Interviewer: The target is a MutT/NUDIX family protein: MTSKNRAALIIIDDSKILLVHRFKNGEEYYVFPGGGIEEGESVEDAATREAKEETGLDVTISKKIWENKNNDRIEYYFLVDKFSGELATEIGGPEQKTQSADNVYRLEWVVIDKIKDLKLLPEEIKLKLLKNYQSGSLV

The starting minibinder is: QEEEYGYNYDDLLYEEDEAERRIFRLQRRMRNAFSEKKKNGLASPEGQIQFEKLIAKYRQQIAELREELAELEAKIAAAKAQ

The predicted pose of the binder on its target:
Amino acid sequence: MTSKNRAALIIIDDSKILLVHRFKNGEEYYVFPGGGIEEGESVEDAATREAKEETGLDVTISKKIWENKNNDRIEYYFLVDKFSGELATEIGGPEQKTQSADNVYRLEWVVIDKIKDLKLLPEEIKLKLLKNYQSGSLV
Amino acid sequence: QEEEYGYNYDDLLYEEDEAERRIFRLQRRMRNAFSEKKKNGLASPEGQIQFEKLIAKYRQQIAELREELAELEAKIAAAKAQ
């Protein structure tokens, strides 16, 4: 059985990156905005669609900068050149009527220098982000 | 190493998040489809059939993801008990 591939976005504004902040059942972590690539959809179109669906932003893709193979799935990471619009507070995440502290989903601009202290998944991509940001190759 | 539960645990959290977000997107698409039907109607019997096929497809995809999510949550709970 073939796993669905994913398209994820690297959206940087100044020295901050847009992440999804999760708090669920006492676990706090961050993930990149993105999601599954649909049948018949190019990887670039999936990235653009996922940006709009999860964040509310209209994005222009600069390039695919990383691929990450996870068992039977390939995850494609796209550097965003420009974006416009306002962040949706609830478009990208669940409209959850959970107990207040138990399942939180929030879009958040995070200072990149702080991500080394955060649980950002997948770890391999967190490390690539830090390395490439420090070297200036994400400009 | 593979024997470190913290690393495998984070993989479970990652997969859980992905499954949840896919479910929410499908649910939103389904709500949008119903809203468009209410607002604009369906012009033909063929339009009715296509709408019903779309909704059935979304419901099936959500059901599969919910089974996956239940398995992941069980694995997460087991890992926490250690």

Where do they meet?

Designer: The binder's first helix lies across target strands bearing Arg6, Arg22, Lys24 and Arg73, reaching helical Glu50, Glu53 and Glu54 and the loop around Gly92. All structures and binding effects here are computed, not measured. Substitutions are the binder's, and their contact partners are the target's.

Interviewer: The first step is Glu15Thr/Arg21Ile. Glu15 pairs with Arg73, while Arg21 meets Glu54, Tyr105 and the Phe32 backbone. Gain, loss, or wash?

Designer: A predicted loss. Thr15 hydrogen-bonds to Asn70, but Ile21 only grazes Glu54 and Gly92. Losing two salt bridges probably hurts.

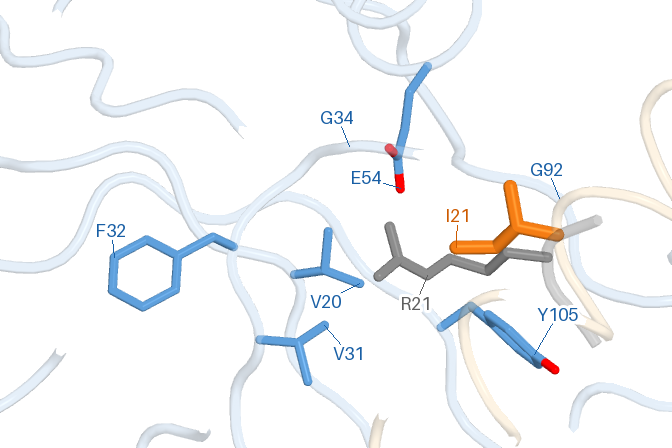
Arg21Ile near target Phe32, Glu54 and Tyr105, with the old side chain gray, the new orange and target residues blue. The close-ups each come from a single predicted structure, whose polar contacts are dashed; the text counts only contacts that most of the models share.

Interviewer: In Tyr7Phe/Glu20Lys, Tyr7 has no lasting contact, and Glu20 pairs with target Arg22 and Lys24. Which way does binding go?

Designer: Downward, by prediction. Phe7 stays unengaged, and Lys20 sits near Lys24, probably turning attraction into repulsion.

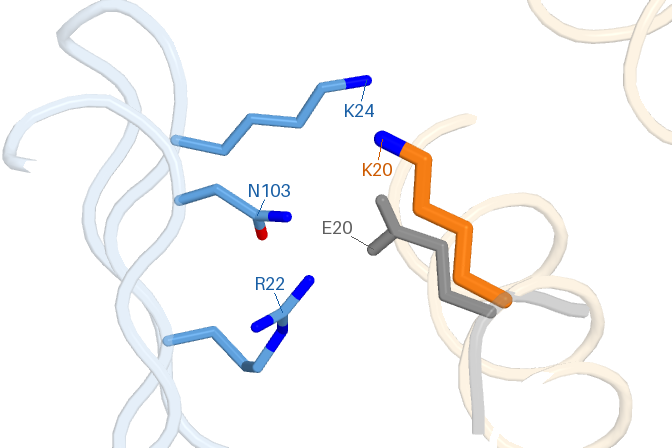
Glu20Lys near target Arg22 and Lys24.

Interviewer: Glu15Tyr/Arg21Leu again replaces the partners of Arg73 and Glu54. Does it cost us anything?

Designer: Yes, modelled binding drops, and the binder shifts position. Tyr15 meets Asn70 and Arg73, but Leu21 merely brushes its neighbours. A hydrocarbon cannot reproduce arginine's polar contacts.

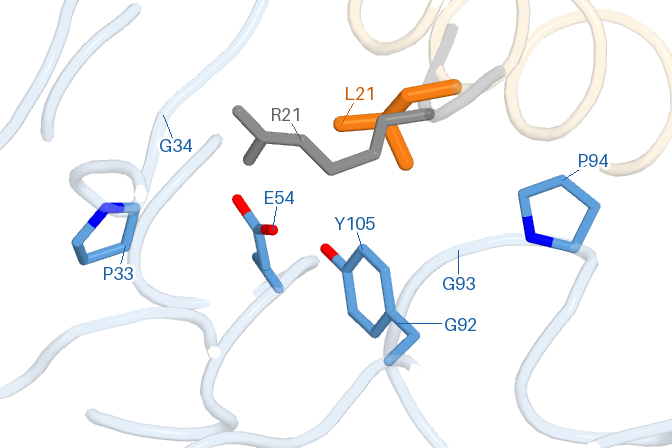
Arg21Leu near target Gly34, Glu54 and Tyr105.

Interviewer: Phe24Lys/Lys80Thr changes a ring resting on Pro94 and a lysine bonded to the Asn25 backbone. How does binding shift, if at all?

Designer: It is predicted to shift downward. The binder's Lys24 rests against Glu95, and Thr80 loses contact. Either change could be responsible.

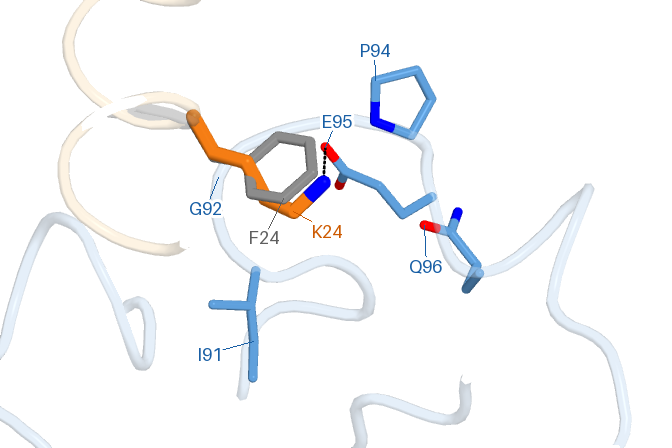
Phe24Lys near target Pro94 and Glu95.

Interviewer: Asp10Glu/Phe24Ser replaces that ring too, plus an aspartate touching Lys119 and Leu121. How does recognition change?

Designer: It worsens in the model. Glu10 loses the Lys119 salt bridge and approaches negatively charged Glu123. Ser24 seems too small to reach the loop.

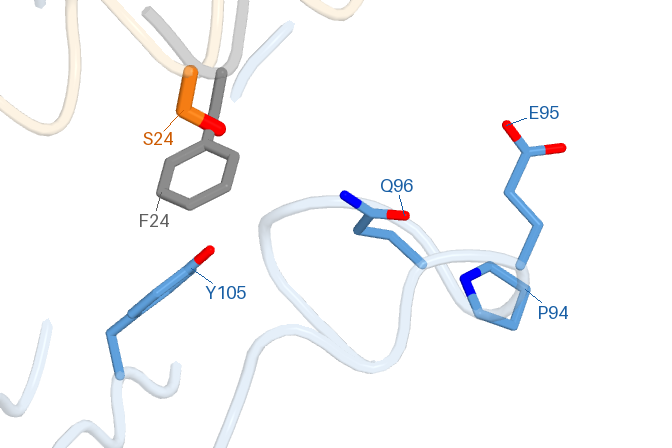
Phe24Ser near target Pro94 and Tyr105.

Interviewer: Next is Leu13His/Glu18Asp/Arg21Lys. Leu13 lies against Glu27 and Tyr29, Glu18 pairs with Arg6, and Arg21 with Glu54. Gain, loss, or wash?

Designer: A large predicted loss. No reliable binding arrangement emerges, so contacts cannot explain it.

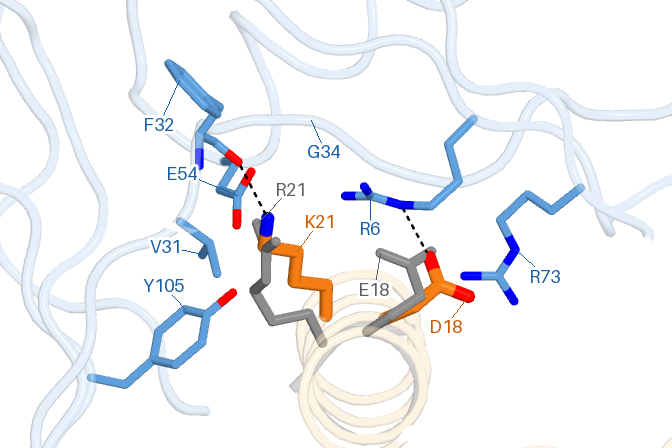
Arg21Lys and Glu18Asp near target Arg6, Glu54 and Arg73.

Interviewer: What direction does binding take with Glu18Asp/Phe24Ile, replacing the partners of Arg6 and Pro94?

Designer: Upward, by prediction, and this becomes the current lead. Asp18 pairs with both Arg6 and Arg73, while Ile24 nestles against Ile91, Gly92 and Tyr105. The shorter acid and branched hydrocarbon both seem to fit, though their contributions cannot be separated.

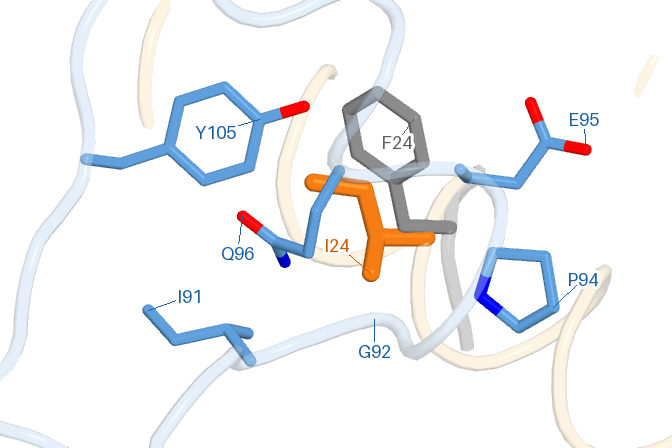
Phe24Ile near target Ile91, Gly92, Pro94 and Tyr105.

Interviewer: Tyr9Arg/Ile24Met changes that isoleucine and a tyrosine that touches and hydrogen-bonds to Glu27. Any cost?

Designer: Yes, predicted binding falls below the current lead's. Arg9 forms a salt bridge with Glu27, but Met24 keeps only Tyr105. Lost packing at both positions may outweigh the new charge pair.

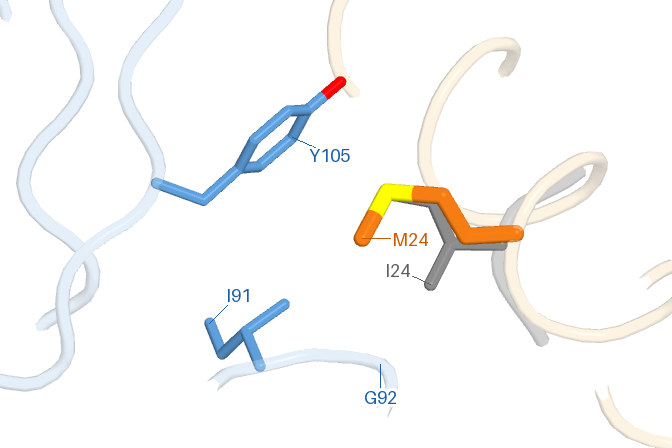
Ile24Met near target Ile91, Gly92 and Tyr105.

Interviewer: Tyr9Val/Arg21Ala removes Glu27's partner and the arginine now holding Glu54 and the Phe32 and Gly34 backbones. Does binding shift?

Designer: It shifts downward in the model. Neither replacement keeps a steady contact, probably because both are short and nonpolar.

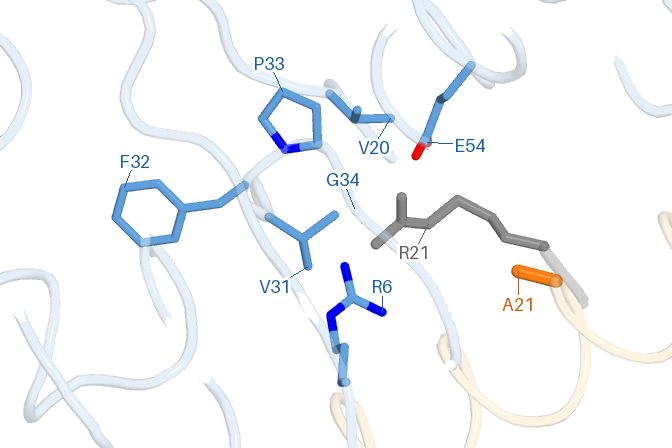
Arg21Ala near target Phe32, Gly34 and Glu54.

Interviewer: Consider Glu20Asp/Ile24Leu/Arg31Gln. Glu20 pairs with target Arg22 and Lys24, Ile24 touches Ile91, Gly92 and Tyr105, and Arg31 bonds to the Gly92 backbone. What happens to recognition?

Designer: Predicted recognition is about unchanged, so the current lead stays. Asp20 keeps both salt bridges, Leu24 meets Thr98 and Tyr105, and Gln31 skims Glu95. Preserving charge at 20 and branching at 24 apparently suffices.

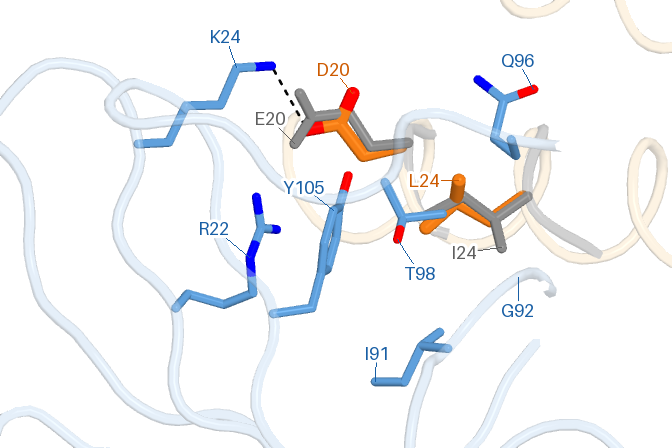
Glu20Asp and Ile24Leu near target Arg22, Lys24, Thr98 and Tyr105.

Interviewer: In Glu16Ala/Arg25Lys, Glu16 pairs with target Lys24. Arg25 pairs with Glu50, Glu53 and Glu54 but lies near Arg49. Gain, loss, or wash?

Designer: A predicted wash, not carried forward. Ala16 loses contact. Lys25 keeps Glu50 and Glu54, avoids Arg49 and bonds to the Gly34 backbone. The effects could be small or could cancel.

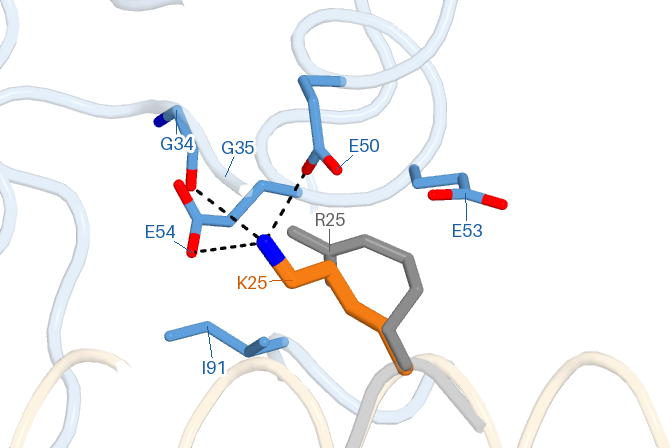
Arg25Lys near target Gly34, Glu50, Glu53 and Glu54.

Interviewer: Arg25Lys/Leu26Lys/Glu73Asp changes that arginine, a leucine without steady contacts, and a glutamate paired with target Lys24. Which direction?

Designer: Upward in the prediction, making this the current lead. Lys25 again meets Gly34, Glu50 and Glu54, Lys26 gains a salt bridge with Glu38, and Asp73 hardly reaches Lys24. Extra positive charge plausibly suits this acidic patch, though no substitution is tested alone.

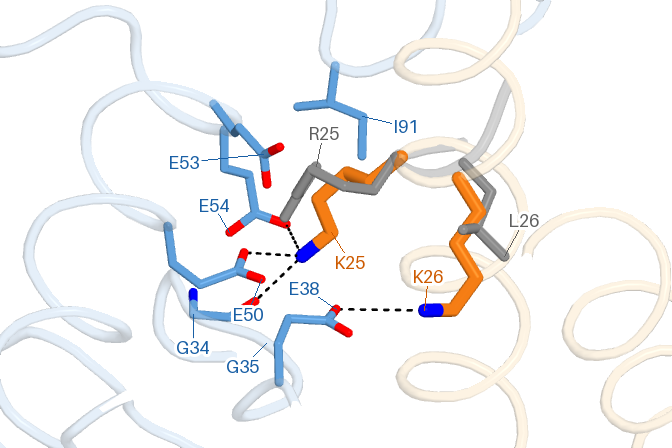
Arg25Lys and Leu26Lys near target Glu38, Glu50 and Glu54.

Interviewer: Asp10Asn/Glu15Asn/Ala79Val neutralises the partners of Lys119 and Arg73 and changes an unengaged alanine. Does that cost anything?

Designer: No, modelled binding holds, and we keep the current lead. Asn10 hydrogen-bonds to Lys119 and Asn15 to Arg73, apparently standing in for the salt bridges. Val79 remains unengaged.

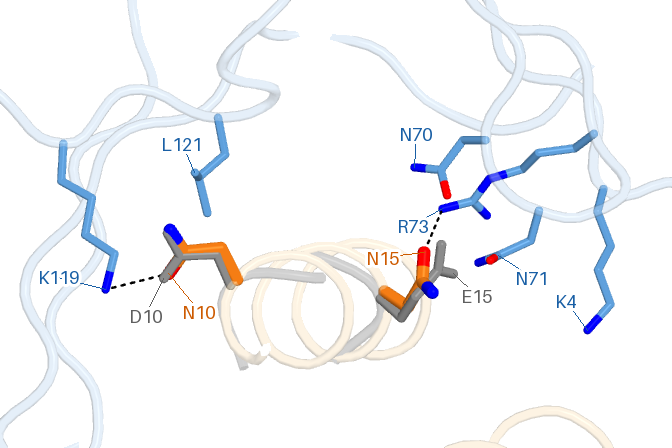
Glu15Asn and Asp10Asn near target Arg73, Lys119 and Leu121.

Interviewer: Now Leu13Arg/Tyr14Asn/Arg21Met. Leu13 touches Glu27 and Tyr29, and Arg21 holds Glu54. Tyr14 bonds to Arg6 and Glu75 amid Val31, Leu121 and Pro122. How does binding shift?

Designer: Sharply downward, by prediction. Arg13 pairs with Glu27 but approaches positively charged Lys24. Asn14 keeps only Glu75 and Leu121, and Met21 touches Ile91 and Tyr105 without polar bonds. The damage may be cumulative.

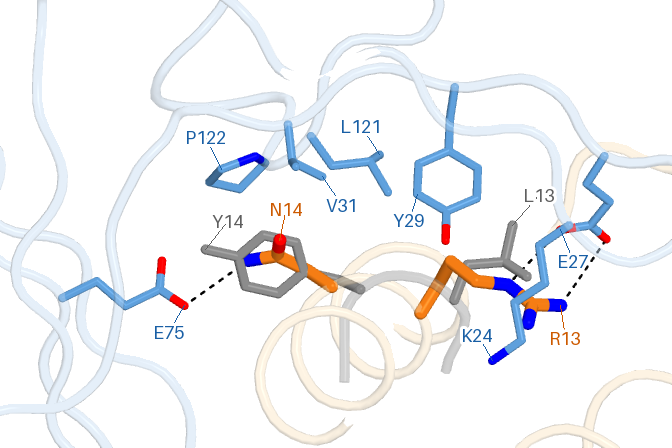
Tyr14Asn and Leu13Arg near target Lys24, Tyr29, Glu75 and Leu121.

Interviewer: Tyr14His/Glu15Asn/Tyr58Trp changes that same tyrosine, Arg73's partner Glu15, and an unengaged Tyr58. How does recognition respond?

Designer: It is essentially unchanged in the model, so nothing is adopted. His14 loses the hydrogen bonds but still rests on Leu121 and Pro122, suggesting a ring suffices. Asn15 bonds to Asn70, and Trp58 makes no lasting contact.

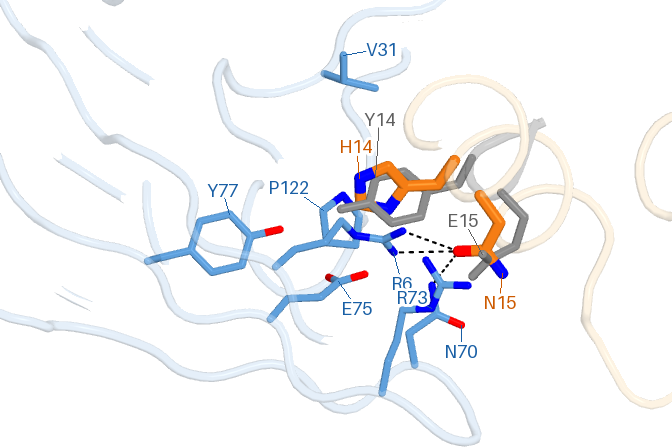
Tyr14His and Glu15Asn near target Asn70, Glu75 and Pro122.

Interviewer: In Ile24Val/Arg28Met, Ile24 touches Ile91 and Tyr105, and Arg28 bonds to the Glu53 backbone. Gain, loss, or wash?

Designer: A computed wash, leaving the current lead in place. Val24 keeps both partners and adds Gln96, while Met28 lies against Glu53 and Gly92. Packing may compensate for the lost hydrogen bond.

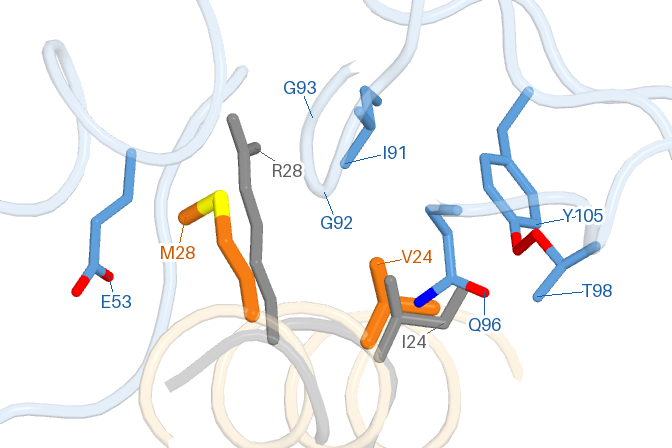
Ile24Val and Arg28Met near target Glu53, Ile91 and Tyr105.

Interviewer: Asp10Asn/Tyr14His/Glu15Asn replaces the partners of Lys119, Glu75 and Arg73 together. Which way does binding move?

Designer: Neither way appreciably, by prediction, so the current lead stands. Asn10 bonds to Lys119, Asn15 to Asn70, and His14 this time to Arg6 and Glu75. Neutral polar groups seem adequate here.

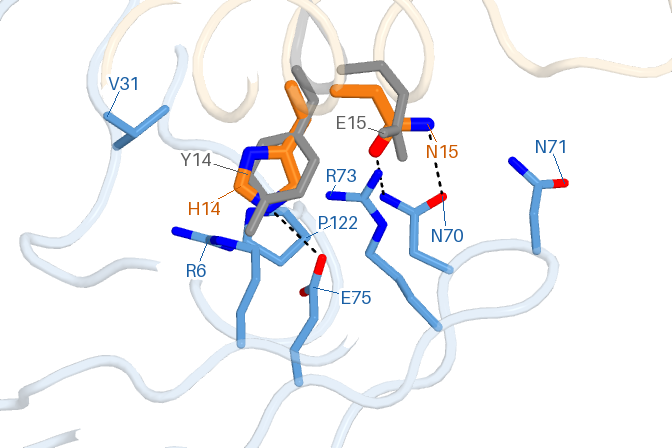
Tyr14His and Glu15Asn near target Arg6, Asn70 and Glu75.

Interviewer: Take Leu13Asn/Asp18Glu/Lys25Arg. Leu13 touches Glu27 and Tyr29, Asp18 pairs with Arg6 and Arg73, and Lys25 meets Gly34, Glu50 and Glu54. Any cost?

Designer: Yes, a large predicted loss. Asn13 keeps only Tyr29, Glu18 loses Arg73, and Arg25 trades Gly34 for Glu53. Every variant replacing Leu13 fares much worse, suggesting its hydrophobic packing matters, though other substitutions always accompany it.

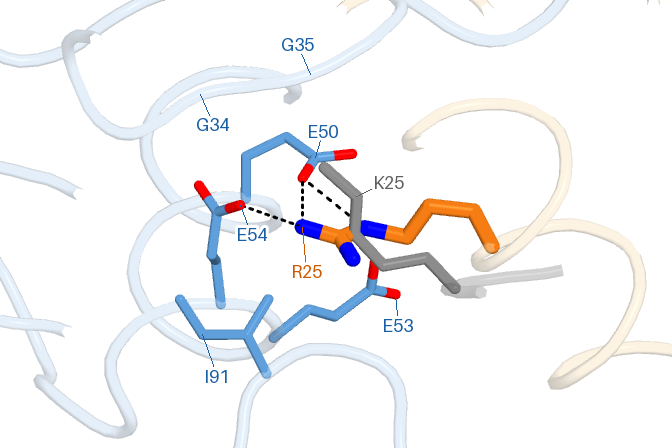
Lys25Arg near target Gly34, Glu50, Glu53 and Glu54.

Interviewer: Which design comes out best overall?

Designer: The one carrying Glu18Asp/Phe24Ile/Arg25Lys/Leu26Lys/Glu73Asp, predicted to bind far better than the start, with a confidently modelled interface.

Its sequence is: QEEEYGYNYDDLLYEEDDAERRIIKKQRRMRNAFSEKKKNGLASPEGQIQFEKLIAKYRQQIAELREELAELDAKIAAAKAQ

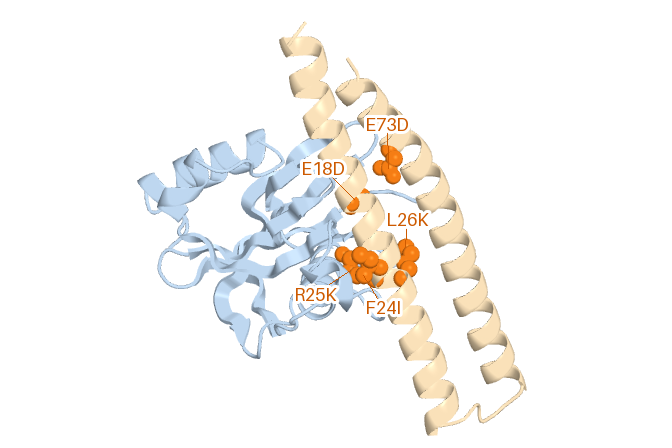
The final complex, target pale blue and binder pale orange, with side chains that differ from the start as orange spheres.

Interviewer: So what does this target want from a binder?

Designer: The predictions favor a helix with matched charges. Acids at binder positions 17, 18 and 20 face the target's basic strands, with Asp18 reaching both Arg6 and Arg73. Arg21, Lys25, Lys26 and Arg29 face the target's acidic patch, and Arg21 also bonds to its backbone.

For packing, they favor Tyr9 against Glu27, Leu13 against Tyr29, tyrosine or histidine at 14, and isoleucine, leucine or valine at 24 beside Tyr105. Positions 10 and 15 tolerate asparagine.

They argue against positive charge at 20, polar residues at 13 or 24, and replacing Arg21, even with lysine. Since substitutions always come in groups, each single-position preference remains an inference.